# Side chain choices for a minibinder against a ChrR-like cupin domain

Target, a ChrR-like cupin domain-containing protein from Actinomycetes: MGQLPEDSAATEHIDLADIPFAELHRPWGTTYMKLISVSLVTNTFVNIIKWPAGIQLARHHHTGTVHAYTMDGAWRYLEYDWVARAGSYVHEPPGTNHTLHVDEDTTAMFITQGAFIYFDDNDNITAYSDAGTILGDVERALQAQGLALPAGVVKDRPGVC

Starting binder, 63 residues: MKLTKKEQADLYAYQLGRLIRERYAENGMEPETLEIEQEVDEDGDILVSVYVDGYHLATLRVR

Predicted starting complex, target first:
């Protein structure tokens, strides 16, 4: 058995019960986000989101890939005929566009690489989110709640070391 | 009154640059570089790509 390469990365474990839900006040309403993993170097993050029924996000574009698993509830993209319910898996290849609507109080896990780019009805860009902005939003929300993001959630940072 | 593809790409590059700088500054993230590059692909689409400190963040395709 040979030695591992000098630059081998370490496997990490986090108990999800140790990660608090951040209460985020968005233009579309209050949502709750458990931020599980953030890589700023790869622009990737993993979270669990809780949406109250009736939430609808503005139309947006994903520059990267999204994987979504619905744990409970019902949500849809207005552009499609399906409804995601408990047990549903949704895959978005790079370059999708959609308008997310929440039919029932929903809990879902998302693995997202890349950016969210939001558009108004005139196709002007009105908002931008990525792993870095999501991290900042969650940290500010948790601080206002008297809580902190546990060690190990942020995996790396550009230009550190 | 539609923008040309190039005009649309220029507008998106400006809008992205402004929004990214604002959002990163708000979060205490001050990158050393922010580069927004445009490239025309084989199909004539314009790719608007964003890099922060040399790391690719996003590419938006203008058709």
């Amino acid at each position: 058995m040979g030695q591992l390469p000098e630059d081998s990365a370490a496997t990490e474990h986090i108990d999800l019960a140790d990660i608090p839900f951040a209460e985020l006040h968005r233009p579309w309403g209050t949502t709750y986000m458990k931020l599980i993993s953030v890589s700023l170097v790869t622009n990737t993050f993993v979270n669990i989101i809780k949406w109250p029924a009736g939430i609808q996000l503005a139309r947006h574009h994903h520059t990267g890939t999204v994987h979504a698993y619905t744990m409970d509830g019902a949500w849809r993209y207005l552009e499609y005929d399906w409804v995601a319910r408990a047990g549903s898996y949704v895959h978005e290849p790079p370059g999708t566009n959609h308008t997310l609507h929440v039919d029932e109080d929903t809990t879902a896990m998302f693995i997202t690489q890349g950016a969210f780019i939001y558009f108004d009805d005139n196709d002007n860009i009105t908002a931008y989110s990525d792993a870095g902005t999501i991290l900042g939003d969650v940290e500010r929300a948790l601080q206002a709640q008297g809580l902190a993001l546990p060690a190990g959630v942020v995996k790396d940072r550009p230009g550190v070391c | 009154m539609k923008l040309t593809k190039k005009e649309q790409a220029d507008l998106y590059a400006y809008q992205l640059g402004r929004l990214i700088r604002e959002r990163y500054a708000e979060n205490g993230m001050e990158p050393e570089t922010l580069e927004i590059e445009q490239e025309v692909d084989e199909d004539g689409d314009i790719l608007v790509s964003v890099y922060v400190d040399g790391y690719h963040l996003a590419t938006l395709r203008v058709r």

The binder's first helix lies along the target's I125–Y128 stretch and reaches a target helix bearing T133, D137 and R140. Its third strand meets the target around N43, T63 and I117. All structures here are models, and each verdict on binding comes from computation rather than measurement. Every mutant is compared with the baseline, meaning the best design so far.

## The helix and the strand beside target N43

The first mutant combines Q15→N, E26→Y and M29→H. Binder Q15 hydrogen-bonds to target N124 and the I125 backbone, E26 forms a salt bridge with target R140, and M29 rests on target G132. Predicted binding after these substitutions is weaker. N15 keeps no steady contact, Y26 trades the salt bridge for a hydrogen bond, and H29 only grazes target R157. Binder N27 also loses its hydrogen bond to R140. Asparagine may be too short at 15, but any of the three could be responsible.

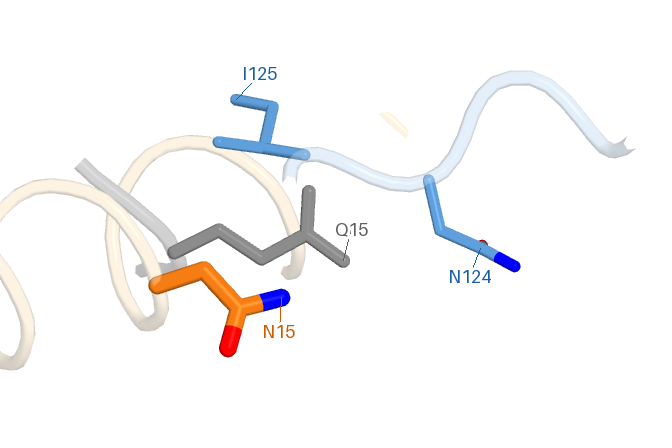
Q15→N beside target N124 and I125, with the old side chain gray, the new one orange and the target's residues blue. Each close-up shows one of several predicted models, with close polar atoms joined by dashes; a bond that most other predictions lack is treated as absent in the text.

Q15→F changes only that glutamine, the partner of target N124 and I125. With it, the binder is predicted to bind less avidly. F15 hardly reaches I125, and binder E26 loses its salt bridge. Since a phenyl ring cannot replace the amide's hydrogen bonds, the site seems to need both polarity and reach.

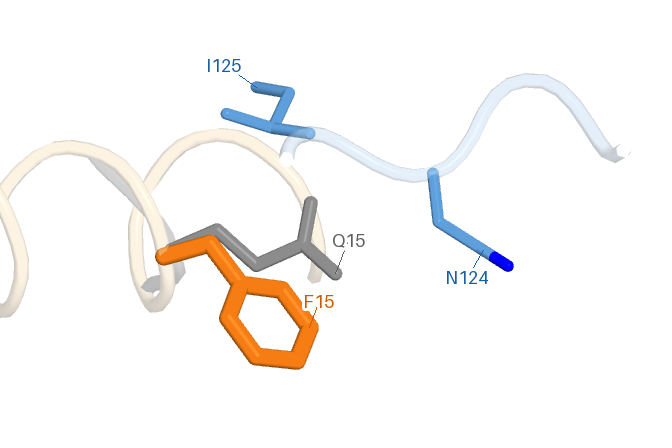
Q15→F beside target N124 and I125.

Next come Y24→R, E35→D and L57→K. Binder Y24 hydrogen-bonds to target D130 and touches T133, E35 has no steady partner, and L57 lies against target N43, held by a backbone hydrogen bond. Together the substitutions shift predicted binding favorably, and all three enter the baseline. R24 forms a salt bridge with D130, while D35 stays unengaged. K57 keeps the N43 contacts and adds a hydrogen bond to the backbone of target L40. Either new interaction could explain the gain.

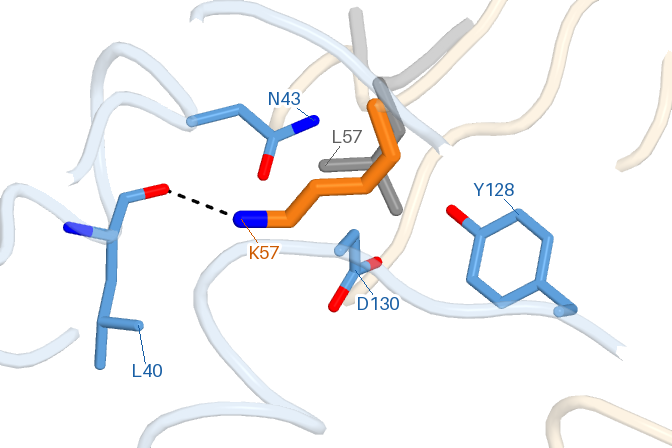
L57→K with target L40, N43, Y128 and D130.

## The hydrophobic center

A58→L replaces a strand alanine that sits against target T63. Assuming the binder acquires it, the complex is expected to be much less stable. L58 reaches target T63, A115 and Y128, but binder L16 loses Y128, R24 loses its salt bridge, and N27 loses a hydrogen bond to target D137. The extra bulk probably wedges the helix out of position.

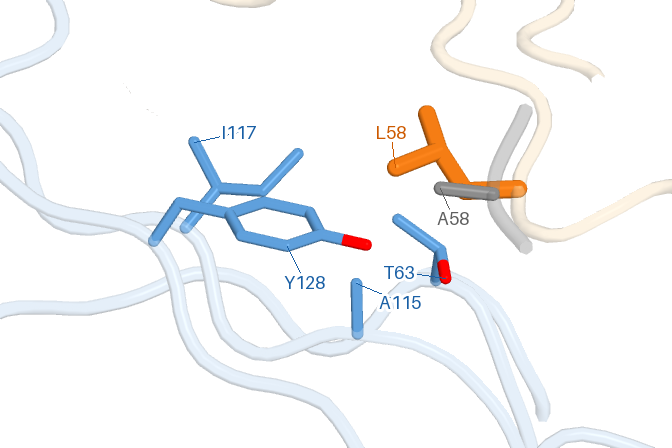
A58→L among target T63, A115, I117 and Y128.

L16→S arrives with E26→H. Binder L16 nestles among target I117, I125 and Y128, whereas E26 only skims target R140 in this baseline. As far as predicted binding goes, the pair is highly detrimental. H26 gains packing and a backbone hydrogen bond with R140, but S16 barely reaches I125. Vacating a hydrophobic patch is the likelier cause, though it is not isolated here.

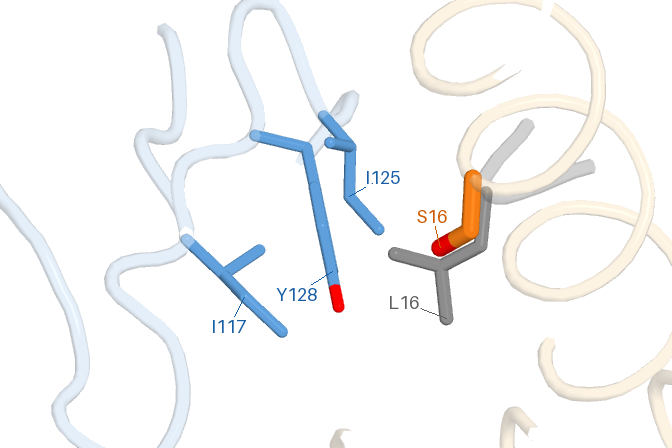
L16→S with target I117, I125 and Y128.

Y12→I removes a binder tyrosine that lies against target F119 and I125 and hydrogen-bonds to the D123 backbone. Computed binding afterward is far weaker. I12 retains only I125, and binder Q15 loses its packing against target N124, although binder L60 picks up target T63. Isoleucine lacks the ring and hydroxyl that presumably anchor this part of the helix.

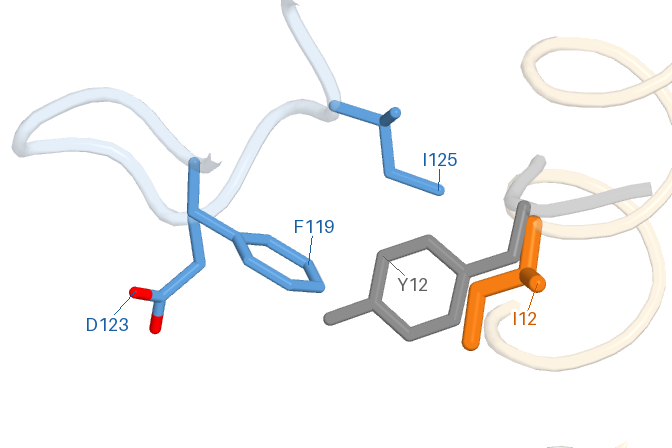
Y12→I with target F119, D123 and I125.

I20→V trims a methyl group from a binder side chain that leans on target Y128. With it, the binder is predicted to bind more avidly, and V20 is carried forward. Valine touches the same tyrosine, so the contacts do not explain the gain. A smaller residue may let the helix settle more comfortably.

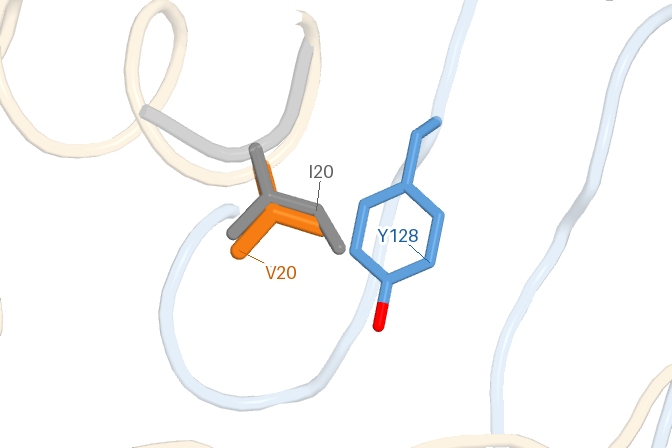
I20→V against target Y128.

V20→M puts a longer, flexible side chain in place of that valine facing target Y128. In the baseline, it shifts modelled binding sharply for the worse. M20 still meets Y128, but the contacts of binder L16 with Y128, R24 with D130 and N27 with D137 disappear. A58→L causes the same losses, which suggests that space around Y128 is tight.

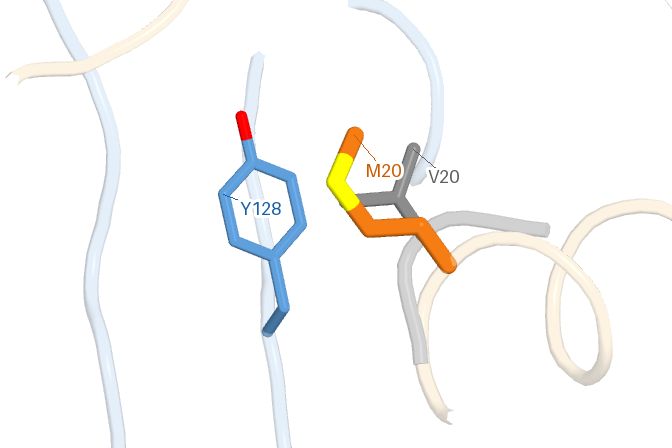
V20→M against target Y128.

## The rim and the contacts around target Y128

E30→H alters a binder loop residue with no steady target contact. With this substitution, the complex is predicted to be about as stable as before, and E30 stays. H30 merely brushes target V160, probably too peripheral a contact to matter.

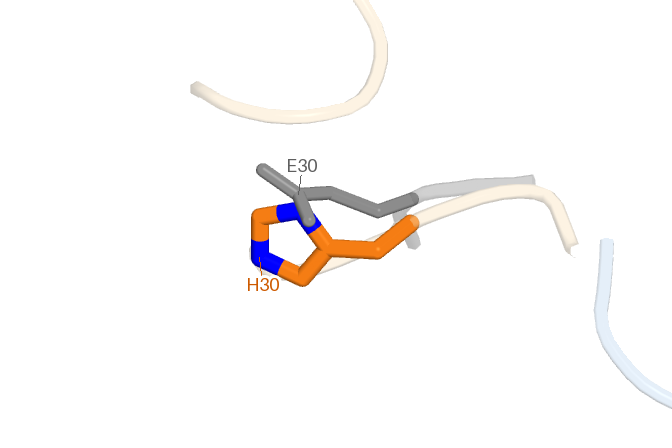
E30→H, with no target residue close enough to be drawn.

The next mutant pairs R23→I with A58→S. Binder R23 touches target T133 and forms a salt bridge with D137, despite like charges nearby on target R26 and R140. Binder A58 lightly contacts target T63, A115 and Y128. For predicted binding, the combination is strongly detrimental. I23 lies against Y128 and T133 without the salt bridge, S58 meets T63, and binder L16 loses target I117. Both the missing charge and a hydroxyl in a cramped spot are plausible costs.

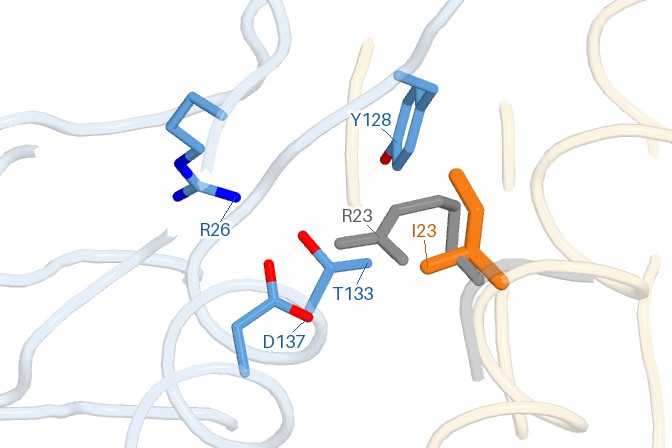
R23→I with target R26, Y128, T133 and D137.

L16→F and L60→S change two binder leucines. L16 contacts target I117, I125 and Y128, and L60 also touches I117. Predicted binding after the pair is far weaker. The model cannot place the binder reliably, so there are no new contacts to read. Crowding at 16 or lost hydrophobic surface at 60 could each be at fault.

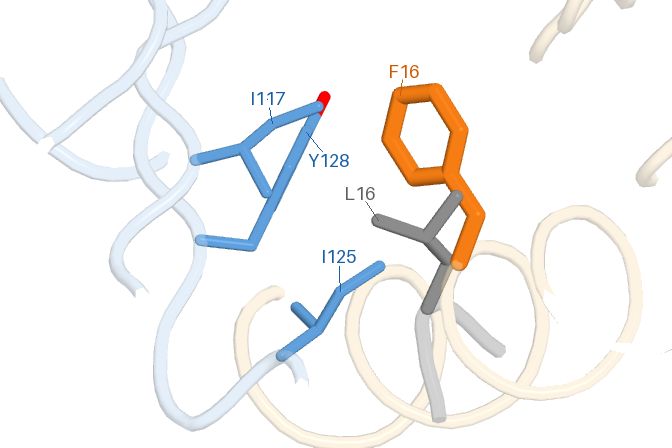
L16→F with target I117, I125 and Y128.

## The target's C-terminal tail and the region around D130

R24→Y restores the starting tyrosine, alongside D53→N. Binder R24 has its salt bridge to target D130, and loop residue D53 just grazes target P158. With both substitutions, the binder is expected to bind more avidly, and both join the baseline. Y24 hydrogen-bonds to D130 and covers D130, G132 and T133. N53 rests on target V160 and makes a backbone-to-backbone hydrogen bond with C161. Binder M29 and E32 gain contacts with target G132 and V160, respectively. Broader packing at 24 and a neutral residue near the tail may both contribute.

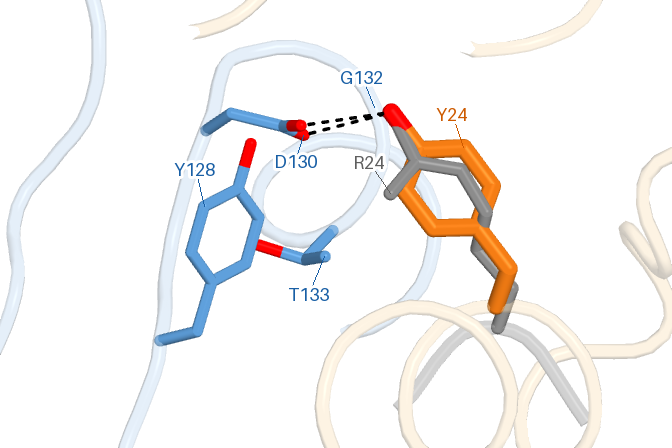
R24→Y with target Y128, D130, G132 and T133.

K57→L is a lone reversion of the binder lysine that engages target N43 and the L40 backbone. Placed in the baseline, it shifts predicted binding very unfavorably. L57 keeps only the backbone hydrogen bond to N43. Binder Y24 also loses target G132, N27 loses D137, and E32 loses V160. This isolates lysine's value, which may lie in a long, positively charged side chain that can donate hydrogen bonds, with target D130 in the vicinity.

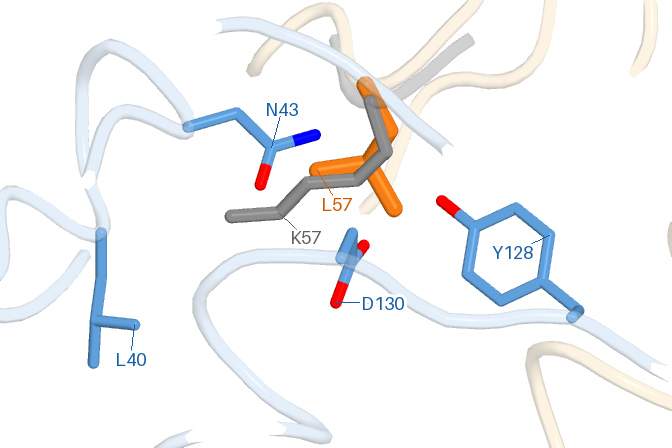
K57→L with target L40, N43, Y128 and D130.

V20→I, S49→N and N53→D follow. Binder V20 touches target Y128, S49 has no steady partner, and N53 holds target V160 and C161. Assuming the binder acquires all three, the modelled complex is less stable. I20 still meets Y128, and N49 finds no partner. D53 only skims target P158, while binder E32 and Y55 lose their contacts with V160 and C161. Aspartate may suit the tail poorly, but isoleucine at 20 has already fared worse than valine on its own.

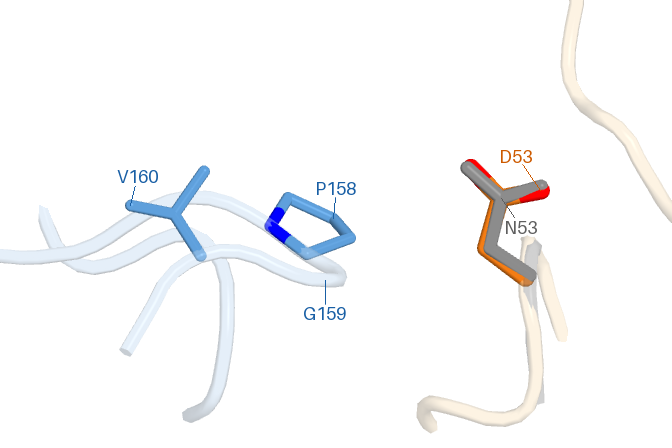
N53→D near target P158, G159 and V160.

R23→E comes with K57→Y. Binder R23 pairs with target D137, touches T133 and hydrogen-bonds to the Y128 backbone, while K57 engages target L40 and N43. As far as computed binding goes, the pair is severely detrimental. E23 puts a negative charge near D137. Y57 preserves the hydrogen bonds and adds packing against target L40 and D130, yet binder M29, E32 and N53 lose packing contacts. Repulsion at 23 is a likely cost, and losing the charge at 57 may add to it.

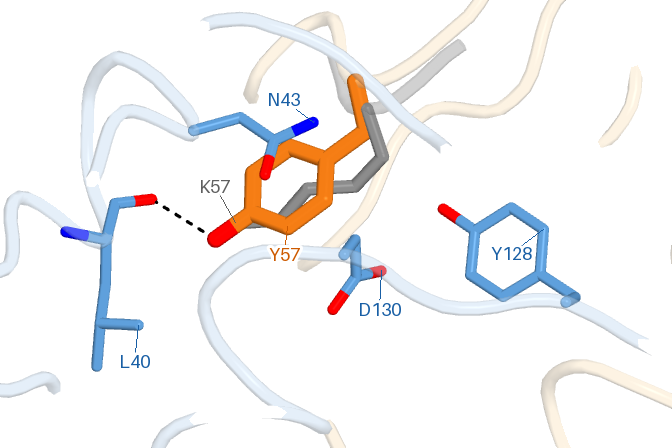
K57→Y with target L40, N43, Y128 and D130.

## The end of the helix along target D130–R140

N27→H replaces a binder asparagine that rests on target G136 and hydrogen-bonds to D137 and R140. Predicted binding afterward is about the same, so N27 stays. H27 keeps G136 and the hydrogen bond to D137. Added packing against D137 may offset the lost bond to R140.

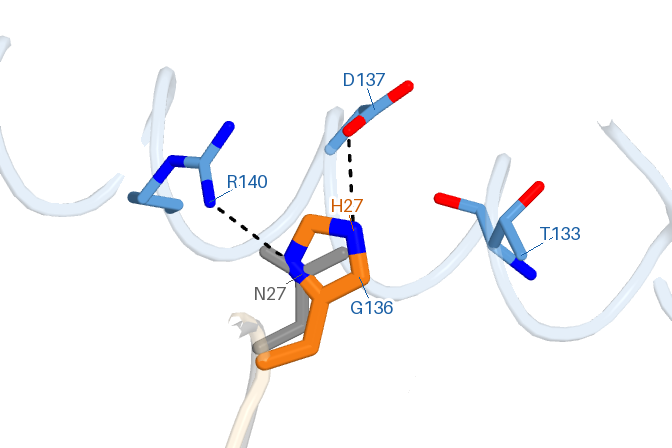
N27→H with target T133, G136, D137 and R140.

N27→Y and K57→F put aromatic rings at two polar binder positions, the first facing target G136, D137 and R140, the second L40 and N43. With them, the binder is expected to bind far less avidly. No trustworthy bound arrangement emerges, so the cause is uncertain. Tyrosine could be too large at 27, and phenylalanine lacks lysine's charge and side-chain hydrogen bonding.

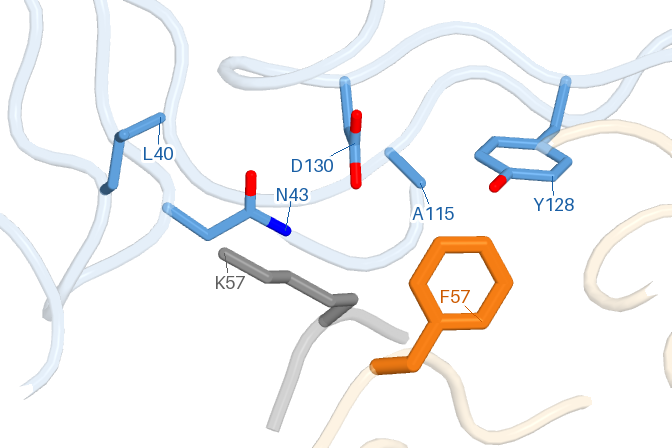
K57→F with target L40, N43, A115, Y128 and D130.

Y24→N, T33→S and N53→D make up the next mutant. Binder Y24 spans target D130, G132 and T133, T33 brushes target V160, and N53 holds V160 and C161. In the baseline, these substitutions shift predicted binding heavily for the worse. None of the new residues keeps a steady contact, and binder N27, M29 and E32 lose interactions too. The design probably loosens at both the target helix and the tail, though the blame cannot be divided.

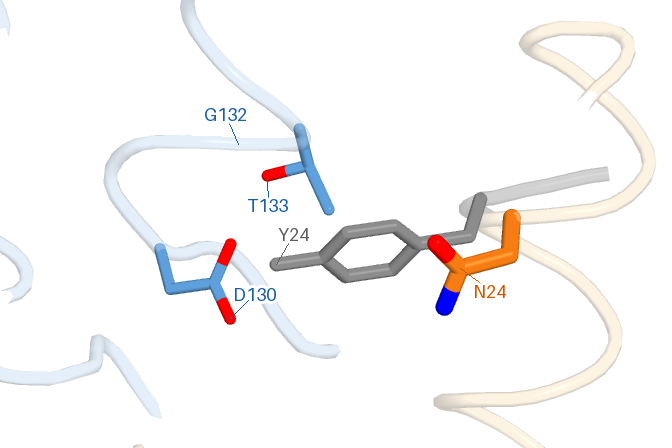
Y24→N with target D130, G132 and T133.

## The whole interface

The best design is the baseline established by R24→Y with D53→N. It differs from the start by I20→V, E35→D, D53→N and L57→K, and it is predicted to bind far better, with a confidently modelled interface.

Final binder: MKLTKKEQADLYAYQLGRLVRERYAENGMEPETLDIEQEVDEDGDILVSVYVNGYHKATLRVR

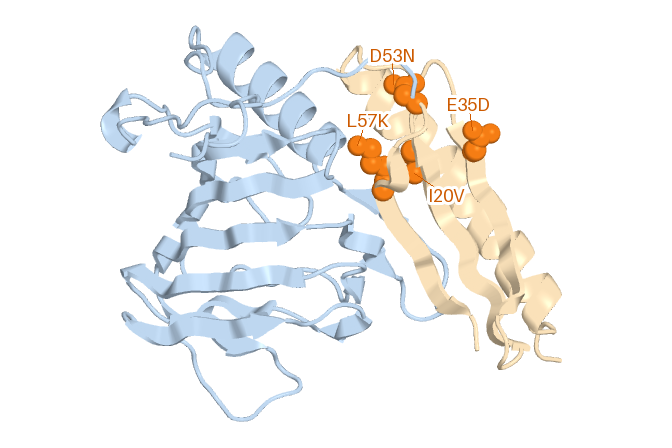
The final complex, with the target pale blue, the binder pale orange and the side chains that differ from the start as orange spheres.

The predictions favor a closely fitted hydrophobic center, with binder L16, L19 and L60 covering target I117, F119 and I125–Y128. Beside Y128, they favor small residues, valine at binder position 20 and alanine at 58. Tyrosine at 12 and glutamine at 15 supply hydrogen bonds to the target's D123–I125 loop.

Around that center, the models favor lysine at binder position 57, by target L40 and N43. With less direct evidence, they also favor arginine at 23 opposite target D137, tyrosine at 24 over D130, and asparagine at 53 against the tail. Histidine is tolerated at 27 and 30, and nothing shows that D35 matters.

The clearest predicted penalties come from adding bulk at binder positions 20 or 58, or giving up the polar side chains at 12, 15 or 57. The combined mutants also argue against shrinking 16 or 24 and against acidic residues at 23 or 53.